# Substitutions in a nanobody designed against a bulb-type lectin domain

The target is a bulb-type lectin domain-containing protein from Selaginella moellendorffii.

Target sequence: MLVSGAFLLSPNQIYILHMQNDCNLVLYYRKIVVWNTKTDKKGVGCFLRIHKNGSLVIYDNNINVIWSNMYWKNDGFVFSLCVENTGHVVVYDTDNQICIWISK

Starting nanobody (the binder), numbered sequentially along the chain: EVQLLESGGGEVQPGGSLRLSCAASGFDFDPNLMSWYRQAPGKQREWVSVILTTGNEFYAESVKGRFTISRDNAKNTLYLQMSSLRAEDTAVYYCAKAENINGIYQNGYWGQGTLVTVKP

Predicted starting complex, target first:
């Protein structure tokens, strides 16, 4: 769970994925926005969660759905959220070692 | 004990410049990610900028091209050079030190803030 104000880095530390206080989830390369959910000002106290079915969802502090990647598998797998050195946000199925979703 | 002390705030006219400083003590400054945040009256605190240990700098869209984050590891000091200031930049500015918890960076320590007022 990536709470408001928290962030992830790519392994080479040139990309940052920031769950911003304005409720936008933003991938930066240095000073450039590479990708974002366009959810700025859509909620208060927003957080990003990866579900047991692999779906990626942003909620506000009242648990309203603000954004979803609209992609999932069945339960019973282990999923991880990564920022890749290629400049993408990825949901990875660690059990089968495959990427199941990638940011455009 | 981690201590972060901001300074350099004040009143300025639109288009003006200020340089904020954050003196850090009580931890090893060099390997830590340091950030600036701000909070306008009646609004949520918002991220402004972060500087990584690699020296890479990241900025919120609202301040890109106008603000520059920097650090001086010999002086354990974080800086924010602000230029082309606008009324919407009026806020209390906070220095923050991030913690890495299982690969997730979260700001665990905050300064008391320094007020920047841009006159309308």
């Amino acid at each position: 769970m990536l709470v408001s104000g928290a962030f992830l880095l790519s392994p080479n530390q040139i990309y940052i994925l920031h769950m911003q206080n304005d409720c936008n989830l933003v991938l930066y390369y240095r000073k450039i926005v590479v990708w974002n959910t366009k959810t700025d000002k859509k909620g208060v106290g927003c957080f990003l969660r990866i579900h047991k079915n692999g779906s990626l969802v942003i909620y506000d502090n009242n648990i309203n759905v603000i954004w979803s990647n609209m992609y999932w598998k069945n339960d019973g797998f282990v999923f991880s959220l990564c920022v890749e050195n290629t400049g993408h946000v990825v949901v990875y199925d660690t059990d089968n070692q495959i990427c199941i979703w990638i940011s455009k | 004990e981690v201590q972060l002390l901001e300074s350099g705030g004040g009143e300025v006219q639109p288009g003006g410049s200020l340089r904020l400083s954050c003196a850090a003590s009580g931890f090893d400054f060099d390997p830590n990610l340091m950030s600036w945040y701000r909070q306008a009256p009646g609004k949520q605190r918002e991220w402004v900028s972060v500087i990584l240990t690699t020296g890479n700098e990241f900025y919120a869209e609202s301040v890109k091209g106008r603000f520059t984050i920097s650090r001086d590891n010999a002086k354990n000091t974080l800086y924010l050079q602000m230029s082309s200031l606008r009324a919407e930049d009026t806020a209390v500015y906070y220095c923050a030190k991030a913690e890495n918890i299982n690969g997730i960076y979260q700001n665990g320590y905050w300064g008391q803030g320094t007020l920047v007022t841009v006159k309308p």

All structures and binding effects described here are computed predictions, not measurements.

## Step 1: F58->T and Q106->V

Versus the starting design, F58->T with Q106->V is predicted to bind worse. The binder's F58, in CDR2, rests against target I16, Y28 and R30, while its CDR3 residue Q106 only grazes target V3 and A6. The variant cannot be placed reliably, so lost aromatic packing is only a possible explanation. The starting design remains the incumbent.

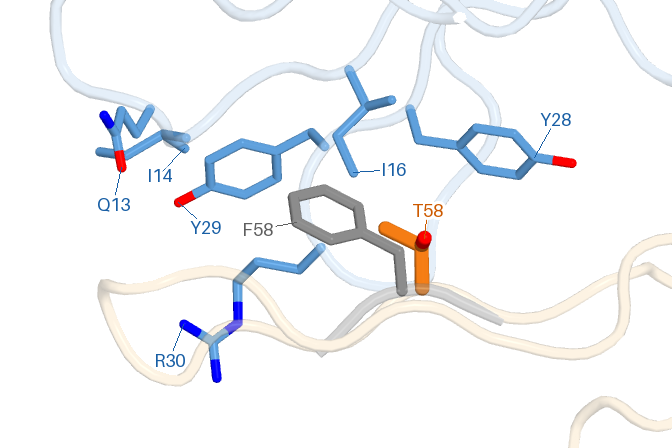
F58->T near target I16, Y28 and R30, with the old side chain in gray, the new one in orange and target residues in blue. In every panel, a dashed line is a polar contact in that particular model; the text goes by what most predictions agree on, which may be fewer bonds.

## Step 2: I104->L and Y105->H

In the predictions, I104->L with Y105->H appears to compromise binding severely and is discarded. In the incumbent's CDR3, I104 contacts target L2 and L8, while Y105 lies against target F7 and L9 and forms a backbone-to-backbone hydrogen bond with that F7. No dependable pose emerges, but a smaller, more polar ring beside a differently branched neighbour may suit this hydrophobic strand poorly.

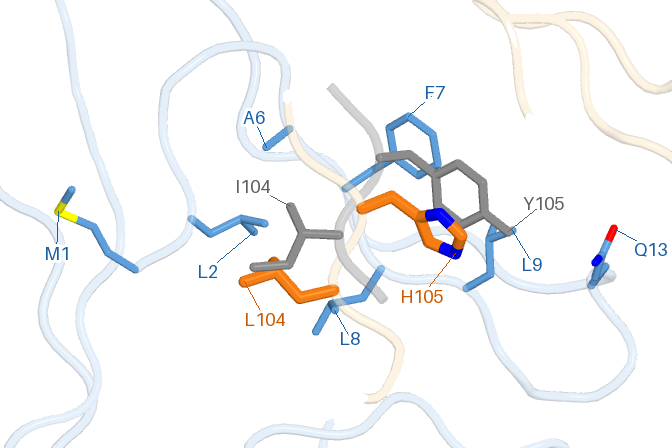
Y105->H and I104->L beside target L2, F7, L8 and L9.

## Step 3: L52->P and F58->S

Relative to the incumbent, L52->P with F58->S makes the nanobody a far poorer predicted binder, and neither is kept. The binder's L52 ordinarily meets target L9 and Q13, and its F58 covers target I16, Y28 and R30. The new contacts are uncertain. Proline may distort the CDR2 backbone, and serine offers little packing surface.

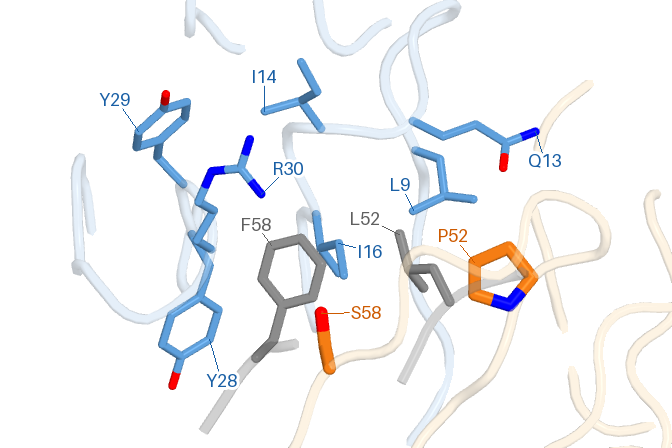
F58->S and L52->P among target L9, Q13, I16, Y28 and R30.

## Step 4: T54->N and Y59->D

Versus the incumbent, T54->N with Y59->D is predicted to bind better. The binder's Y59 only skims target Y28 and K31, whereas D59 packs against that lysine and forms a salt bridge with it. Binder position 54 stays peripheral, near target Q13, and F58 gains contact with target Y15. Charge pairing is a plausible cause, though it is not isolated. Both substitutions are carried forward.

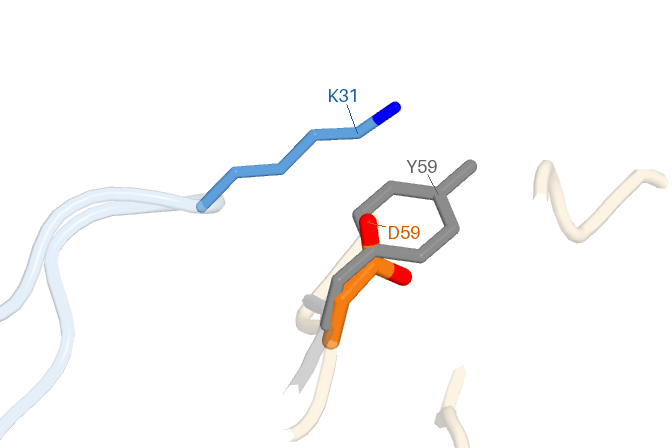
Y59->D beside target K31.

## Step 5: E57->Q and G103->Y

As modelled, E57->Q with G103->Y appears to compromise binding, so the incumbent stands. Neutral glutamine gives up the salt bridge between binder E57 and target K31. Tyrosine at binder position 103 hardly engages target F7 and L8, much like glycine, and Q106 loses its packing against target A6. Either loss could contribute.

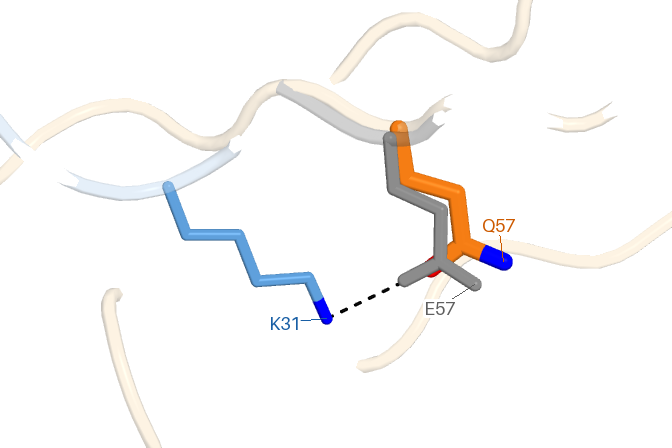
E57->Q next to target K31.

## Step 6: L52->D and Y105->E

Relative to the incumbent, L52->D with Y105->E yields a much poorer predicted binder and is dropped. Between them, the binder's L52 and Y105 cover target F7, L9 and Q13. The variant has no trustworthy pose, but burying carboxylates against this largely nonpolar patch would probably cost hydration without supplying a partner charge.

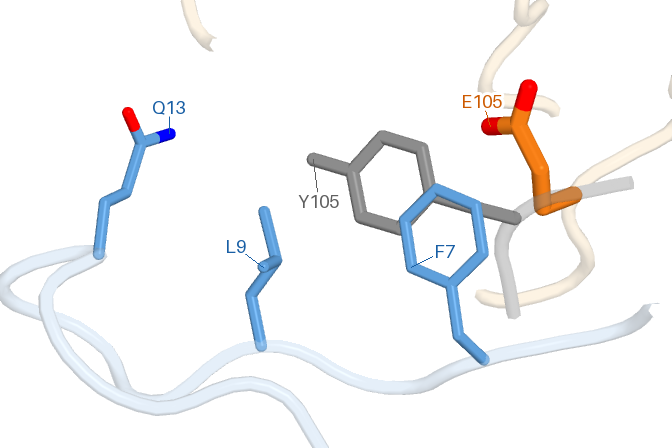
Y105->E, laid onto the earlier design's pose, with target F7, L9 and Q13.

## Step 7: L33->G and G103->N

Versus the incumbent, L33->G with G103->N is expected to bind far worse and is rejected. The binder's L33, in CDR1, leans on target F7, while G103 lies at the margin of target F7 and L8. The variant's placement is unresolved. Glycine removes a hydrophobic side chain, and asparagine may also restrict the shape of CDR3.

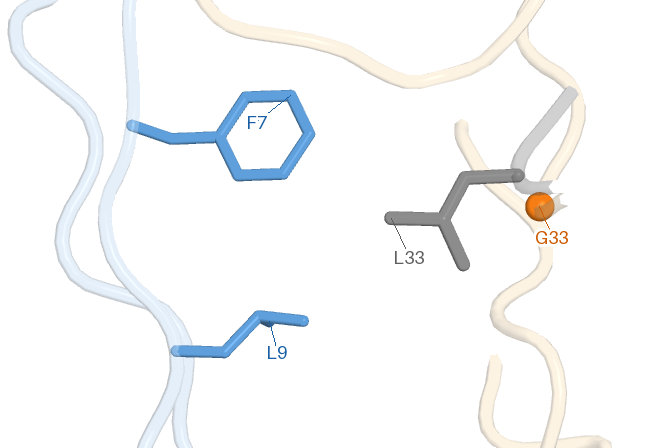
L33->G, superposed on the earlier design's pose, with target F7 and L9.

## Step 8: E57->T and N107->P

In the predictions, E57->T with N107->P appears to be neutral, and the incumbent is retained. Binder T57 lacks the salt bridge to target K31, and P107, like the asparagine before it, only brushes target G5. The bridge may be dispensable while binder D59 is available to the same lysine, although compensation by the proline cannot be excluded.

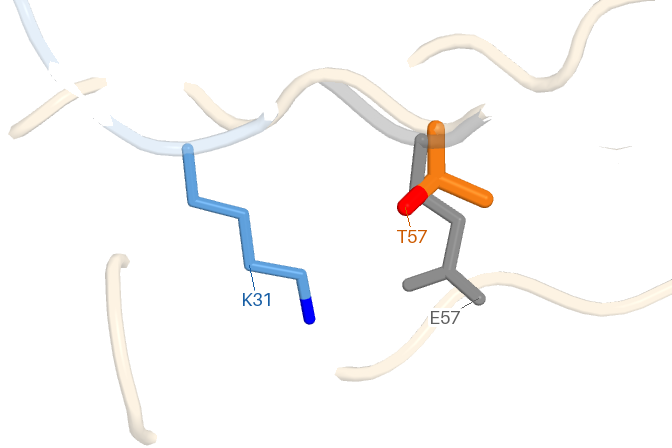
E57->T alongside target K31.

## Step 9: F58->L and A98->L

Relative to the incumbent, F58->L with A98->L gives a poorer predicted binder and is set aside. Binder F58 spans target I14, Y15, I16, Y28 and R30, of which leucine keeps only I16 and Y28. Binder L98 gains packing against target F7.

Elsewhere, hydrogen bonding to target Q13 shifts from binder N56 to T53 and N54. The binder's Y37 loses its hydrogen bond to the target G5 backbone, and its W47 parts from target Y28. The losses seem to outweigh the gains.

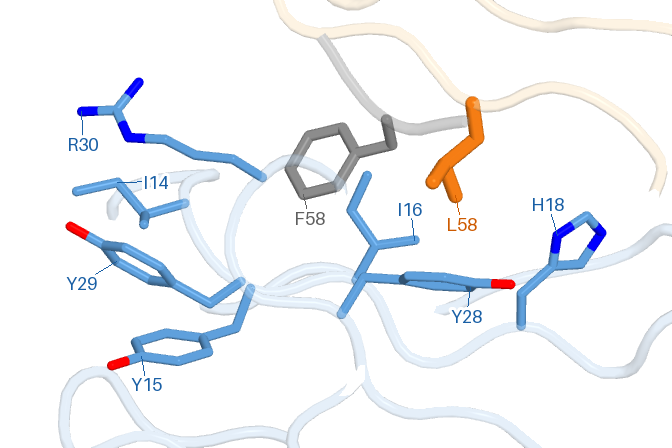
F58->L amid target I14, Y15, I16, Y28 and R30.

## Step 10: E57->T and D59->Y

Versus the incumbent, E57->T with D59->Y is predicted to bind worse and is not adopted. Neither new residue pairs with target K31, and binder Q106 loses packing against target A6. Since E57->T is tolerated in step 8, where D59 remains, the result suggests that this lysine needs an acidic partner nearby.

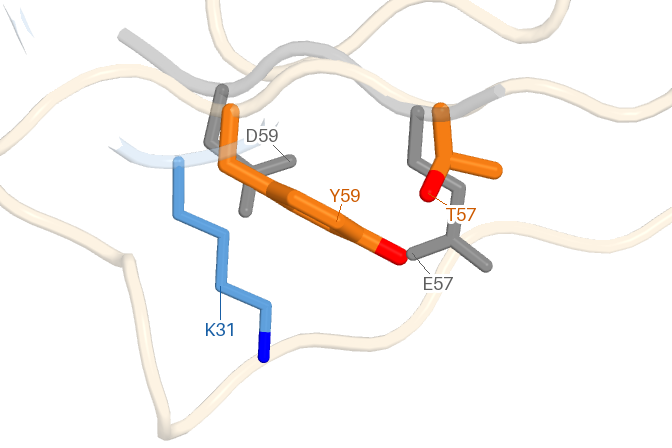
D59->Y and E57->T around target K31.

## Step 11: I104->Y and Y105->W

As computed, I104->Y with Y105->W appears to compromise binding, leaving the incumbent in place. Binder Y104 still meets target L2 and L8, and W105 preserves both the backbone hydrogen bond to target F7 and the packing against target F7 and L9. These unchanged contacts do not explain the decline.

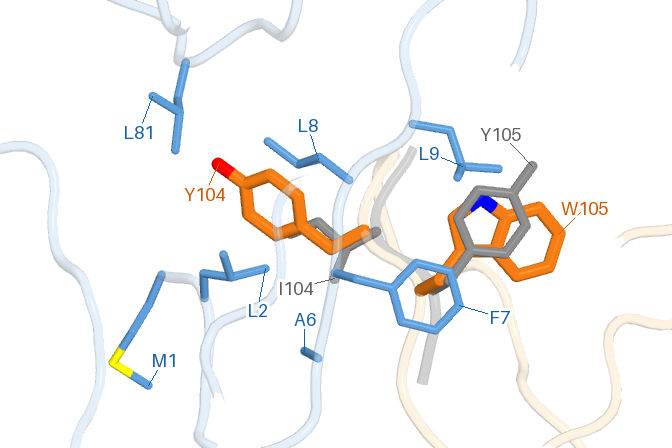
I104->Y and Y105->W with target L2, F7, L8 and L9.

## Step 12: V50->L and D59->E

Relative to the incumbent, V50->L with D59->E makes the nanobody a better predicted binder. Binder V50 scarcely reaches target F7 and I16, whereas the longer leucine settles against the phenylalanine. Binder E59 stays against target K31 without the salt bridge, and Y37 loses its hydrogen bond to target G5. Better hydrophobic filling may outweigh these polar losses. Both substitutions enter the incumbent.

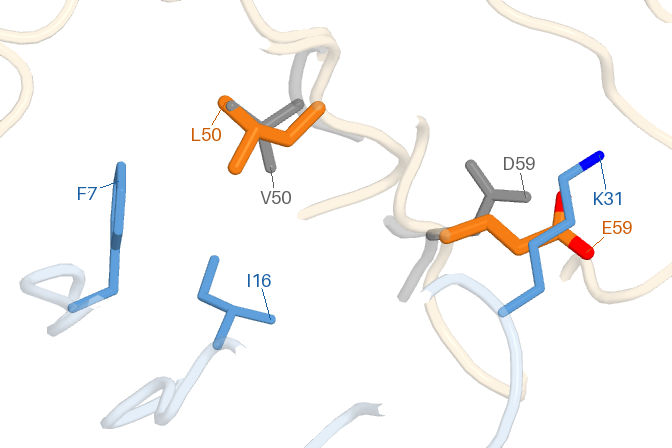
D59->E and V50->L with target F7, I16 and K31.

## Step 13: L33->I and F58->T

Versus the incumbent, L33->I with F58->T is predicted to bind better, and both are carried forward. Binder I33 maintains contact with target F7. T58 trades the ring's broad coverage of target I14, Y15, I16 and R30 for packing against target Y28 and a hydrogen bond to the target R30 backbone.

Neighbouring contacts rearrange. Binder W47 gains target Q20, N56 gains target R30, L52 moves from target L9 and Q13 to I16, and I104 releases target L2. F58->T also belongs to the unfavorable pair in step 1, so its value probably depends on the surrounding residues.

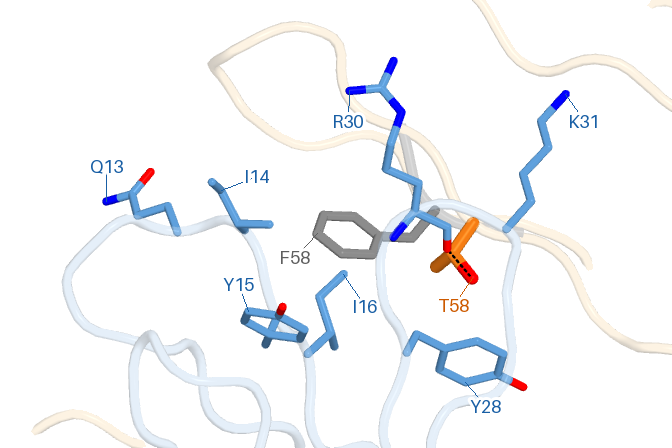
F58->T among target I14, Y15, I16, Y28 and R30.

## Step 14: L52->R and E59->L

In the predictions, L52->R with E59->L appears to compromise binding greatly and is discarded. Binder R52 retains target I16 and hydrogen-bonds to the backbone of target Q13 and I14, while L59 still touches target K31. Binder L50 and K64 also gain contacts, so the contacts alone do not explain the result. One possibility is that adding an arginine and removing an acid is unfavorable near the positively charged target R30 and K31.

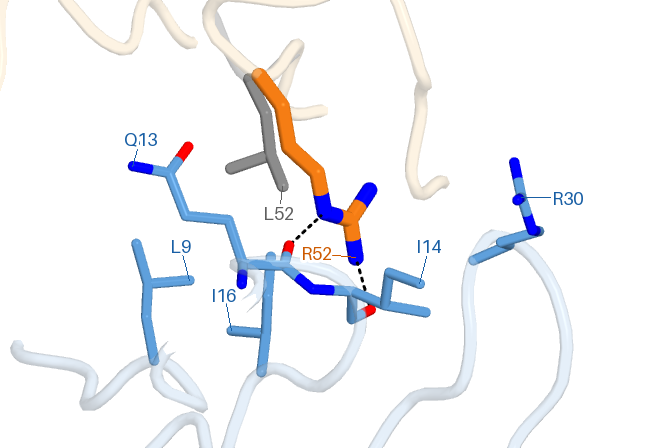
L52->R near target Q13, I14, I16 and R30.

## Step 15: L50->F and G103->Y

Relative to the incumbent, L50->F with G103->Y produces a far poorer predicted binder, and neither is kept. Binder F50 reaches target H18 as well as F7, while Y103 remains marginal to target F7 and L8. No lost contact accounts for the drop. The rigid ring at position 50 may crowd the interface, but G103->Y, also present in step 5, could contribute.

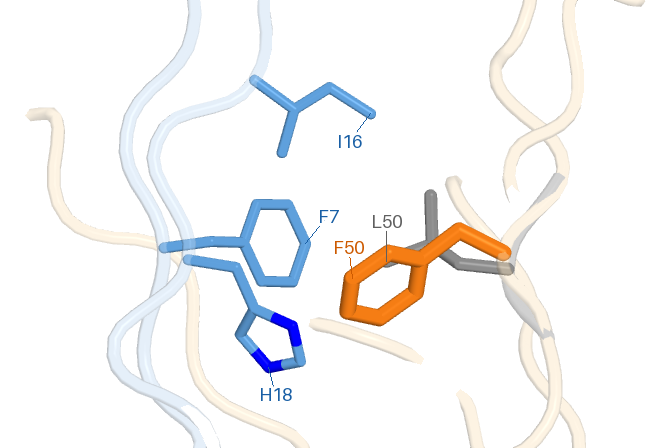
L50->F beside target F7, I16 and H18.

## Step 16: I33->W and G103->S

Versus the incumbent, I33->W with G103->S is expected to bind far worse and is rejected. Binder I33 sits against target F7, which G103 only skirts, and the variant finds no reliable pose. Together with step 7, this suggests that position 33 needs a medium-sized side chain, although both steps also replace G103.

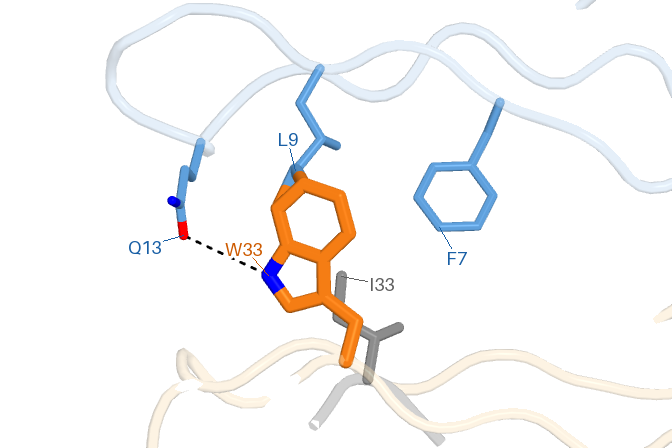
I33->W with target F7, L9 and Q13.

## Step 17: L50->V and E57->T

As modelled, L50->V with E57->T appears to compromise binding severely, so the incumbent stands. Valine withdraws from target F7, and threonine replaces the salt bridge to target K31 with a hydrogen bond. Binder E59 takes over that bridge, and L52 and K64 gain contacts, but W47 and N56 lose packing against target Q20 and R30, respectively. Steps 8 and 12 point toward the shortened residue 50 as the likelier cause, without isolating it.

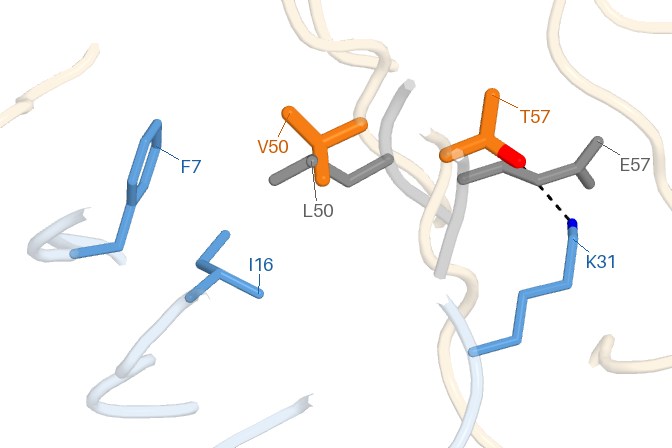
E57->T and L50->V near target F7, I16 and K31.

## Step 18: L52->I and Y105->I

Relative to the incumbent, L52->I with Y105->I makes the nanobody a poorer predicted binder and is not adopted. Binder I52 contacts target L9 and Q13 instead of I16, while I105 keeps the backbone hydrogen bond and packing partners of the tyrosine. However, binder A98 and I104 lose their packing against target F7 and L8, respectively, suggesting that CDR3 sits less snugly.

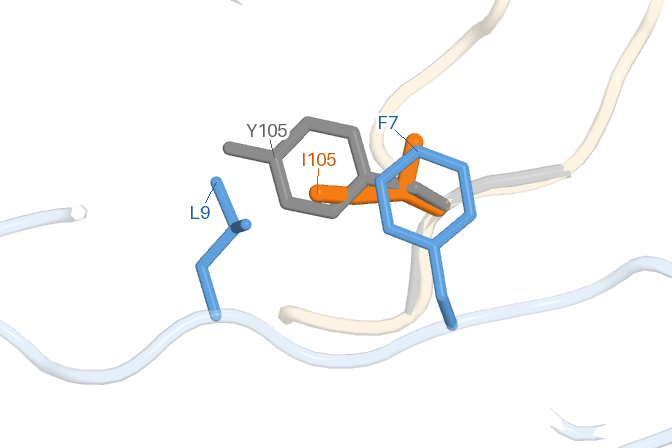
Y105->I against target F7 and L9.

## The design with L33->I, V50->L, T54->N, F58->T and Y59->E

The best design overall is the incumbent from step 13, which builds on steps 4 and 12. It is predicted to bind far better than the starting nanobody, and its interface is modelled with confidence.

Final sequence: EVQLLESGGGEVQPGGSLRLSCAASGFDFDPNIMSWYRQAPGKQREWVSLILTNGNETEAESVKGRFTISRDNAKNTLYLQMSSLRAEDTAVYYCAKAENINGIYQNGYWGQGTLVTVKP

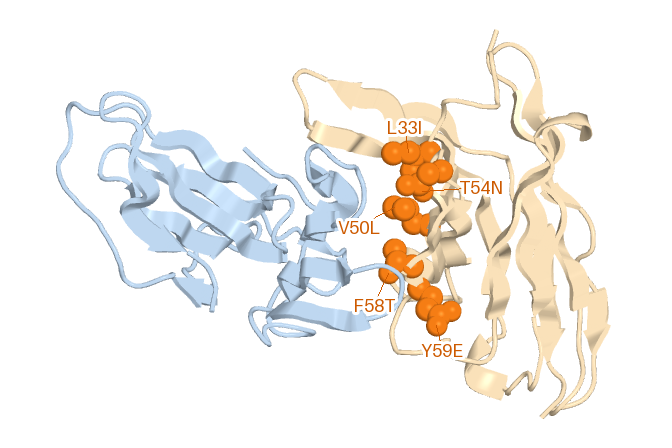
The whole final complex, with the target in pale blue, the binder in pale orange and side chains that differ from the start as orange spheres.

## What the predictions favor against this target

The predictions favor a close hydrophobic fit around target F7, supplied by binder I33, L50, A98 and Y105. Medium aliphatic side chains suit positions 33 and 50. In CDR3, Y105 pairs its backbone with target F7 and covers target L9, while I104 meets target L8. Binder L52 extends the nonpolar surface to target I16. From the framework, W47 rests against target H18, Q20 and Y28, and Q44 hydrogen-bonds to the target N21 backbone.

At the target's R30 and K31 loop, the predictions favor a polar, acidic CDR2. Binder N56 and T58 hydrogen-bond to target R30, E57 forms a salt bridge with target K31, and E59 lies against the same lysine. Threonine at position 58 is favored in the final background, but not in every combination.

Because substitutions come in pairs, individual liabilities remain inferences. The predictions disfavor variants with glycine or tryptophan at binder position 33, valine or phenylalanine at 50, proline or a charge at 52, no acid at either 57 or 59, or the tested replacements of G103, I104 and Y105.